User: The target is restriction endonuclease subunit S from Cyanobacteriota: MPITPEIQALVNRLNQELNQTEQEATEGLNIVRPLLSRFPENDRLNQFFAYFSSVLFFVEASQTRRIQNIVESISDADVTEAEIQEPGEDLSTLLGRVLEVKIEVRLIITRWEK

The starting antibody Fv, numbered sequentially along each chain, is: VH: QVQLQESGPGLVKPSETLSLTCTVSGFSSSNDIYHWVRQAPGKGLEWLGVIFFDGVAVYNTPFTSRLTISVDTSKNQFSLKLSSVTAADTAVYYCARNDGFYRYHWGQGTLVTVSS VL: EIVLTQSPDFQSVTPKEKVTITCRASQSVSSMLHWYQQKPDQSPKLLIKHASFLASGIPSRFSGSGSGTDFTLTINSLEAEDAATYYCQQTKKTPVTFGQGTKLEIK

Predicted complex (target, then binder):
């Protein structure tokens, strides 16, 4: 297998963080949805609703397309260690963005509960 | 107000590359998601792909070999290149921004005709 | 890929009547289903987001309902300006897909 232990660890970490982000964004929607039904013109509720929805879209696309596209680019039998460097950087960059999104979601939910 | 404006040539020859730019005026956020959608004359809407806030694109399956979507954040522009076009690619092309209502803010569209 | 099938394809309608358009998804999209209106030579305009939430600036005669696979757009008292083509859209899974459209005309 051309996939190194480091690449597999990144993929495993990404999937874990994406699952947690999905759960938190879903929680955010469940909090906002009944409030938005009662106050449909509230600008902040509309903004949070849209943000959590866009997070769910980002998570789904990352799970089904972005990770798979990167992994497929390096799964061929003839892939060298040098050819793995850019895909590994792409996975690390995606992980960084996922962590940023997860933090943003958590901050919004925490502020809302106060 | 956010506005989106498509621009590019209205006529493209078969086998060439269709190239369009969408300029976004007004507020733009690193959380925005930008889509390209097209509509052949008298037909329905077809999603081409999306570019996420980190500059990575995801394409509809039939277009993965021919389509490139990119962004220039310094100019608030994102672009579409569709290679090896045929008459089947004749359509109105829309850019769209997914914003505060998880919906598209749509440009007015630009007709691209593929013809000799 | 999630296929959205609208019904009917075309309907000729008298003003002031109630109009119902349905959208059926080939698999569950939960409530990630949206409705658009498109008038000739115009870009699509969002009417209903997330199955049932009216978009800003849209008249209250428009409403949406449904979850999972079966969704409905309702126009309670049709106005002449409502003559347009209507599309459902799902954003639950990539690729994003649209229904084939429902064209409404005024009798």
């Amino acid at each position: 297998m051309p996939i190194t232990p480091e690449i597999q660890a990144l993929v495993n970490r990404l999937n874990q963080e994406l699952n947690q982000t999905e759960q938190e964004a879903t929680e955010g929607l469940n909090i906002v949805r009944p409030l938005l039904s009662r106050f449909p013109e509230n600008d902040r509720l509309n903004q949070f609703f849209a943000y959590f929805s866009s997070v769910l879209f980002f998570v789904e696309a990352s799970q089904t397309r972005r990770i798979q596209n990167i992994v497929e680019s390096i799964s061929d039998a003839d892939v060298t260690e040098a050819e793995i460097q850019e895909p590994g950087e792409d996975l690390s960059t995606l992980l960084g963005r996922v962590l940023e999104v997860k933090i943003e979601v958590r901050l919004i939910i925490t502020r809302w509960e106060k | 107000q956010v506005q989106l404006q498509e621009s590019g040539p209205g006529l493209v020859k078969p086998s060439e590359t269709l190239s369009l730019t969408c300029t976004v005026s007004g507020f733009s956020s690193s959380n925005d998601i930008y889509h390209w959608v097209r509509q052949a004359p008298g037909k329905g809407l077809e999603w081409l792909g999306v570019i996420f806030f980190d500059g990575v694109a995801v394409y509809n399956t039939p277009f993965t070999s021919r389509l490139t979507i990119s962004v220039d954040t310094s100019k608030n522009q994102f672009s579409l290149k569709l290679s090896s076009v045929t008459a089947a690619d004749t359509a109105v092309y829309y850019c769209a921004r997914n914003d505060g209502f998880y919906r598209y803010h749509w440009g007015q569209g630009t007709l691209v005709t593929v013809s000799s | 890929e999630i296929v959205l099938t609208q019904s009917p394809d075309f309907q000729s309608v008298t003003p002031k009547e109630k109009v119902t358009i349905t959208c059926r998804a080939s698999q569950s999209v939960s409530s990630m289903l949206h409705w658009y209106q498109q008038k000739p030579d115009q870009s699509p305009k969002l009417l209903i987001k997330h199955a049932s939430f009216l978009a800003s600036g849209i008249p209250s005669r428009f409403s949406g309902s449904g979850s999972g696979t079966d969704f409905t757009l309702t126009i309670n008292s049709l106005e002449a300006e409502d003559a347009a083509t209507y599309y459902c859209q799902q954003t639950k899974k990539t690729p994003v897909t649209f229904g084939q459209g429902t064209k409404l005309e005024i009798k």

All structures and binding effects here come from computation, not measurement. What does VH F52Y + G100W do in the first round?

Advisor: Predicted affinity is much lower. VH Phe52, in CDR-H2, originally nestles among target Phe57, Phe58, Ala61 and Arg66, while VH Gly100, in CDR-H3, only grazes the surface. An added hydroxyl or a bulky indole may not fit, but the variant cannot be placed reliably, so the cause is unclear.

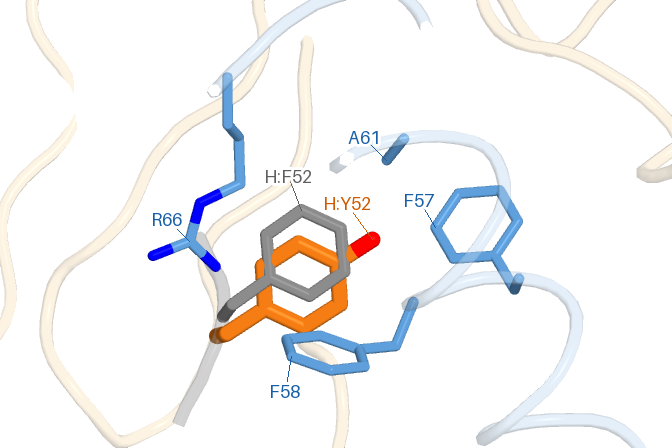
VH F52Y overlaid on the earlier pose, with the old side chain gray, the new one orange, and target Phe57, Phe58, Ala61 and Arg66 blue. Only one of the repeated predictions is pictured each time, with dashes for its possible hydrogen bonds; the text goes by what most predictions agree on, which may be fewer bonds.

User: What about VH D99S + VL S31D?

Advisor: The predicted effect is positive, and this becomes the working design. In CDR-L1, VL Ser31 only brushes target Arg33, whereas the negatively charged aspartate forms a salt bridge with it. VH residue 99 makes light contact before and after. The bridge is the likelier explanation, though the substitutions arrive together.

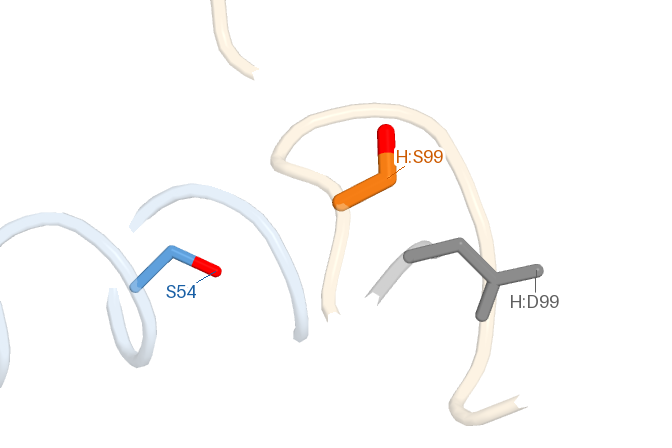
VH D99S beside target Ser54.

User: And VH D54M + V56F?

Advisor: Predicted affinity is far lower. VH residue 54 trades its salt bridge with target Arg66 for packing against target Arg97. VH Phe56 keeps valine's contact with target Arg66 and adds target Phe58 and Leu94, but neighboring contacts disappear, including the VH Tyr59 backbone hydrogen bond to target Arg65. Extra hydrophobic surface seems a poor replacement for the charge pair.

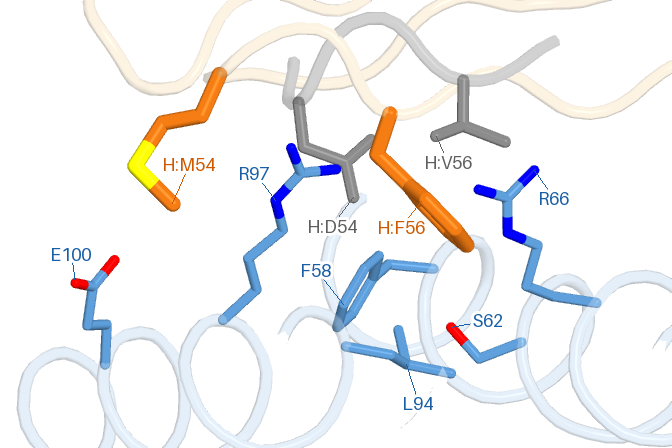
VH D54M + V56F near target Phe58, Arg66, Leu94 and Arg97.

User: How does VH A57T + VH F101A + VL S52N fare?

Advisor: It has a negative predicted effect. VH residue 57 and VL residue 52 have no stable target contact in either form, and VH residue 101 merely shifts from grazing target Gln47 to target Ala50. The VH Tyr59 backbone bond to target Arg65 is lost, suggesting an indirect cost.

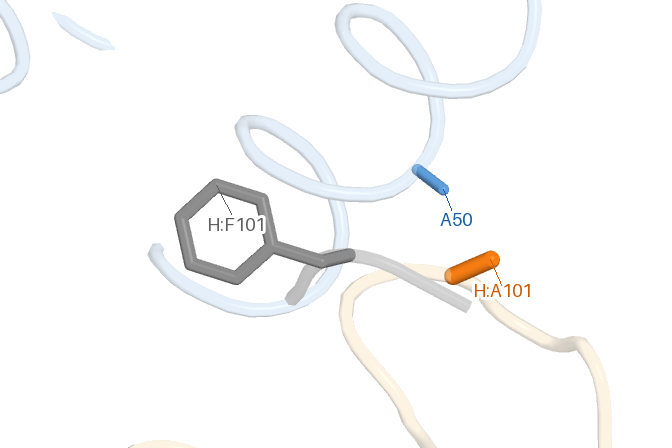
VH F101A near target Ala50, with the old binder overlaid on the new pose.

User: What comes of VH G100K + VH F101H + VL S56H?

Advisor: Predicted affinity is about the same, so the working design stays. VH His101 rests more fully against target Gln47 than phenylalanine does, while the other two positions remain peripheral. VL Met32 loses its contact with target Leu56, perhaps offsetting any gain.

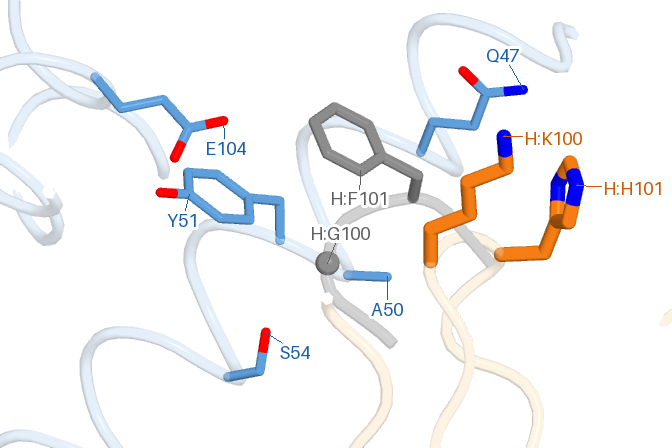
VH G100K + F101H near target Gln47, Ala50 and Tyr51.

User: And VH R103Q + VH Y104F + VL T94M?

Advisor: The predicted effect is roughly neutral, and nothing is kept. Both VH positions have little contact to lose. In CDR-L3, VL Met94 lacks threonine's side-chain hydrogen bond to target Glu60, but retains the backbone bond and the packing against target Phe57, Ala61 and Arg65, which may suffice.

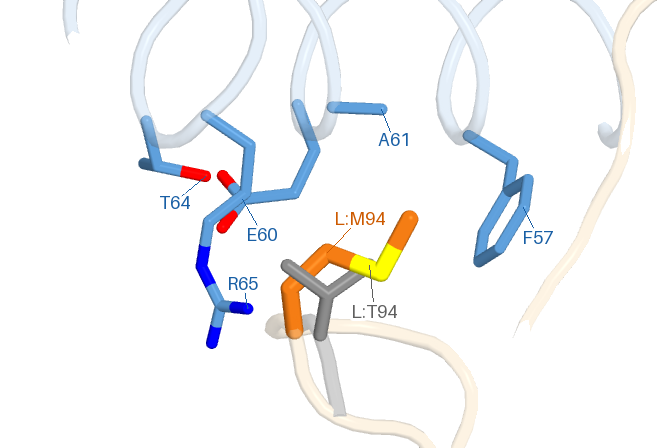
VL T94M with target Phe57, Glu60, Ala61 and Arg65.

User: What does VH F53L + D54N + Y102L do?

Advisor: The predicted effect is strongly negative. Beforehand, VH Phe53 lies against target Phe58, Arg97 and Val101, VH Asp54 pairs with target Arg66, and VH Tyr102 skims target Ala50. Removing the CDR-H2 ring and charge plausibly hurts, but the variant has no dependable binding geometry to confirm that.

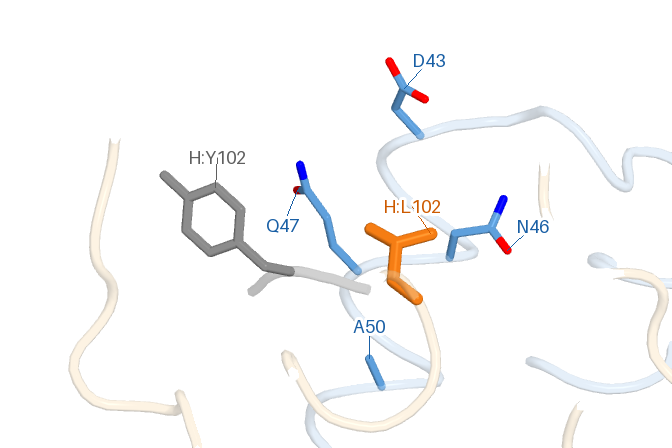
VH Y102L overlaid on the earlier pose, near target Asp43, Asn46, Gln47 and Ala50.

User: How about VH V50I + VL H50T?

Advisor: This pair gives much lower predicted affinity. VH Val50 touches target Phe57, and VL His50 sits against target Phe49 while hydrogen bonding to target Ser53. Isoleucine may crowd the first site and threonine may fall short of the second, though the new complex is too uncertain to tell.

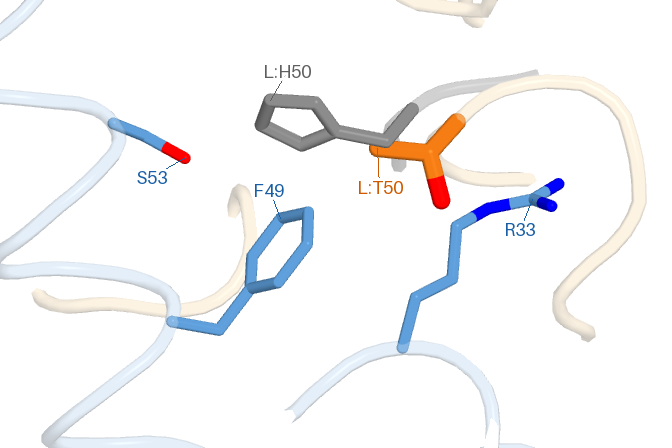
VL H50T with target Arg33, Phe49 and Ser53.

User: And VH S99D + VL S30D + VL M32F?

Advisor: Predicted affinity is higher, making this the working design. VL Phe32 keeps methionine's contact with target Leu56 and also reaches target Leu29, a hydrophobic pair well suited to an aromatic ring. VL residue 30 still has no persistent contact, and the restored VH Asp99 only brushes target Ala50. The ring may explain the gain, but this round does not isolate it.

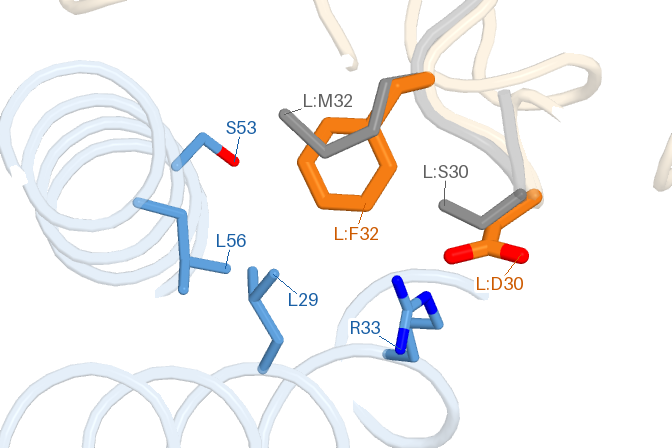
VL S30D + M32F near target Leu29, Arg33 and Leu56.

User: What does VH D54M + V56F do on this background?

Advisor: Predicted affinity is lower. VH Phe56 extends beyond target Arg66 to target Thr93, Leu94 and Arg97, and VH Met54 also meets that Arg97. However, target Arg66 again loses both its salt bridge and its contact with VH Val58, which probably outweighs the new packing.

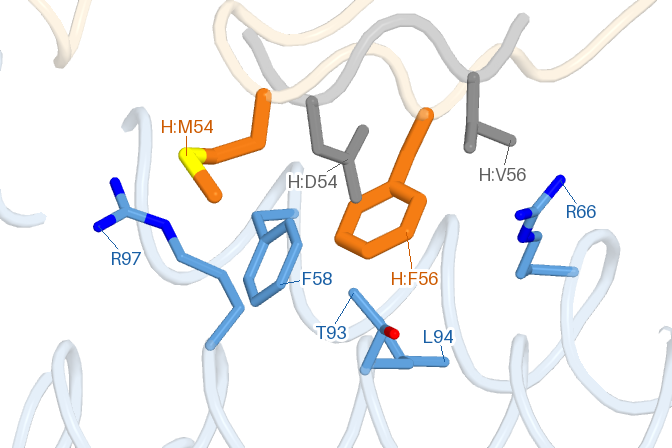
VH D54M + V56F among target Arg66, Thr93, Leu94 and Arg97.

User: What about VH V56F + VH A57T + VL S52N?

Advisor: The predicted effect is negative. VH Phe56 touches target Arg65 as well as Arg66, but VH Val58 loses the latter. The other two positions stay unengaged. Since VH Asp54 is retained here, the larger ring may carry a cost of its own, although its companions could be responsible.

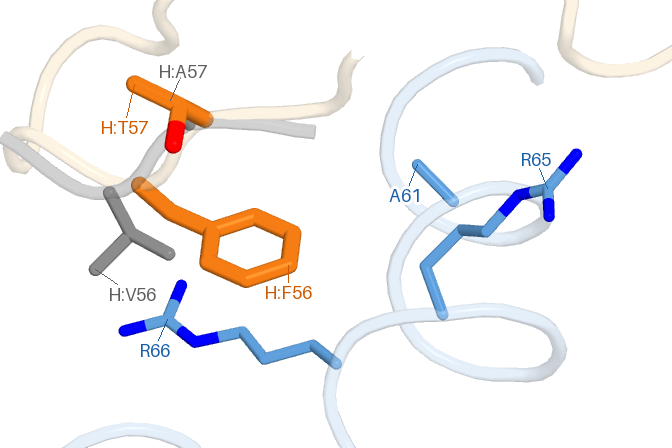
VH V56F + A57T near target Ala61, Arg65 and Arg66.

User: And VH G100R + VL F53D + VL T94A?

Advisor: Predicted affinity ends up far lower. In CDR-L2, VL Phe53 covers target Arg33, Leu36, Ser37 and Phe49, and aspartate holds none of them. VL Ala94 keeps target Phe57 and the backbone bond to target Glu60, but loses threonine's other hydrogen bonds to target Glu60, Thr64 and Arg65. VH Arg100 adds only glancing contacts. Either VL loss could matter.

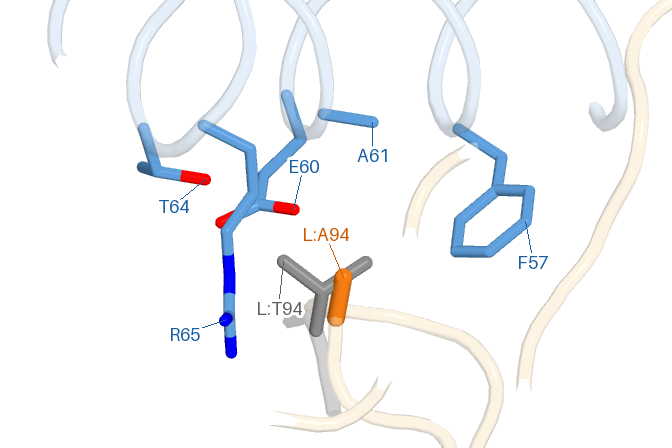
VL T94A with target Phe57, Glu60, Thr64 and Arg65.

User: How does VH H35G + VL K49L + VL S56R fare?

Advisor: Its predicted effect is sharply negative. VL residue 56 goes from grazing target Glu41 to salt bridges with target Glu41 and Asp43. Yet VH Gly35 gives up histidine's packing against target Phe57, and framework VL Leu49, though still against target Phe49, cannot make lysine's hydrogen bond to target Asn46. The new bridges apparently cannot compensate.

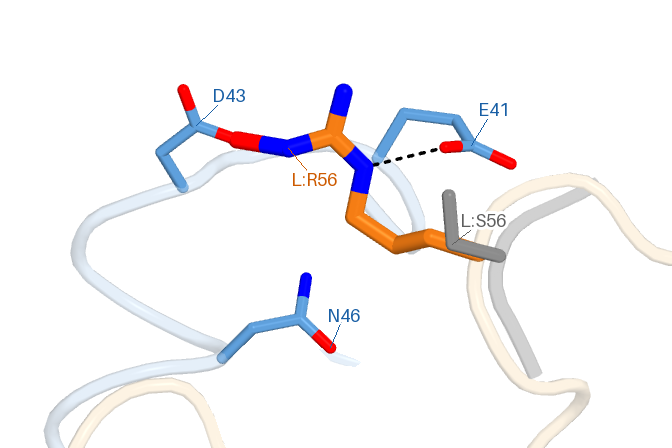
VL S56R with target Glu41, Asp43 and Asn46.

User: What about VH F101A + VL S52N?

Advisor: Predicted affinity is essentially unchanged, and the working design stands. VH residue 101 loses only a faint contact with target Ala50, and VL residue 52 has no lasting partner either way, so there seems little at stake.

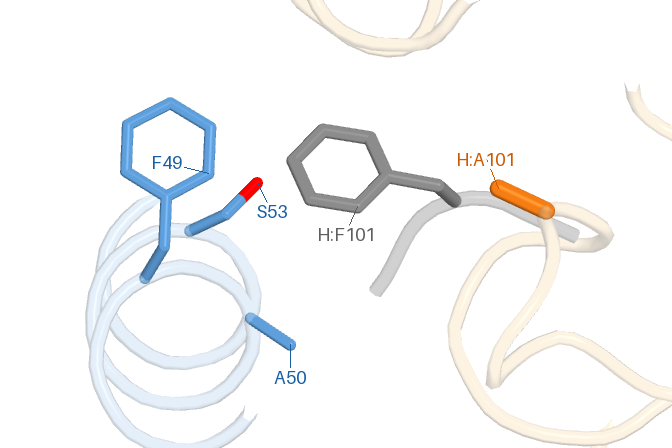
VH F101A near target Phe49, Ala50 and Ser53.

User: And VH A57T + VL S52N?

Advisor: There is a large negative predicted effect. Neither position engages the target consistently before or after, and VH Tyr102 even gains packing against target Phe49 and Ala50. The contacts do not explain this result. Comparison with the previous round casts suspicion on VH Thr57.

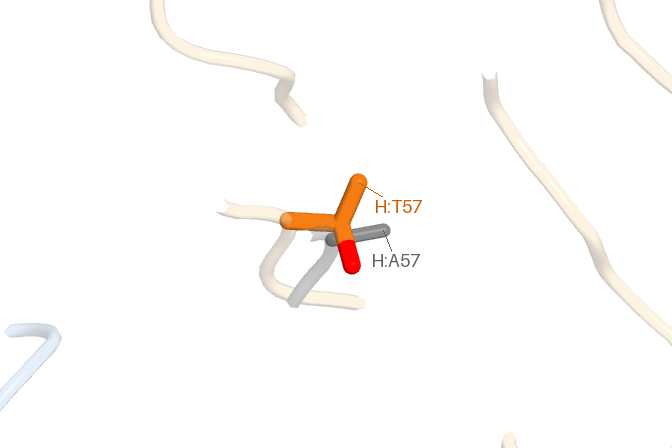
VH A57T, with no target residue close enough to draw.

User: Which design is best overall?

Advisor: The round nine design, which differs from the start by VL S30D + S31D + M32F, has much higher predicted affinity than the starting Fv, with moderate confidence in its modelled interface: VH: QVQLQESGPGLVKPSETLSLTCTVSGFSSSNDIYHWVRQAPGKGLEWLGVIFFDGVAVYNTPFTSRLTISVDTSKNQFSLKLSSVTAADTAVYYCARNDGFYRYHWGQGTLVTVSS VL: EIVLTQSPDFQSVTPKEKVTITCRASQSVDDFLHWYQQKPDQSPKLLIKHASFLASGIPSRFSGSGSGTDFTLTINSLEAEDAATYYCQQTKKTPVTFGQGTKLEIK

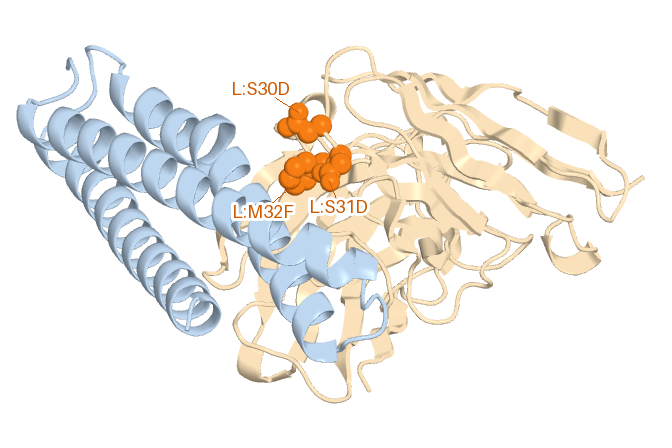
The final complex, with the target pale blue, the binder pale orange and side chains that differ from the start as orange spheres.

User: What does this target want from a binder?

Advisor: The predictions favor aspartates facing its arginines: VH Asp54 at target Arg66 and VL Asp31 at target Arg33. They also favor aromatic rings along its helices, with VH Phe52 and Phe53 around target Phe58, VL Phe32 across target Leu29 and Leu56, and VL His50 and Phe53 around target Phe49. VH His35 and Val50 help enclose target Phe57, while VL Lys49 and Thr94 supply hydrogen bonds, although methionine appears tolerated at VL 94.

Because substitutions come in groups, individual preferences remain inferences. Still, the predictions argue against trading these contacts for hydrophobic bulk at VH 54 and 56 or for salt bridges at VL 56, and against threonine at VH 57.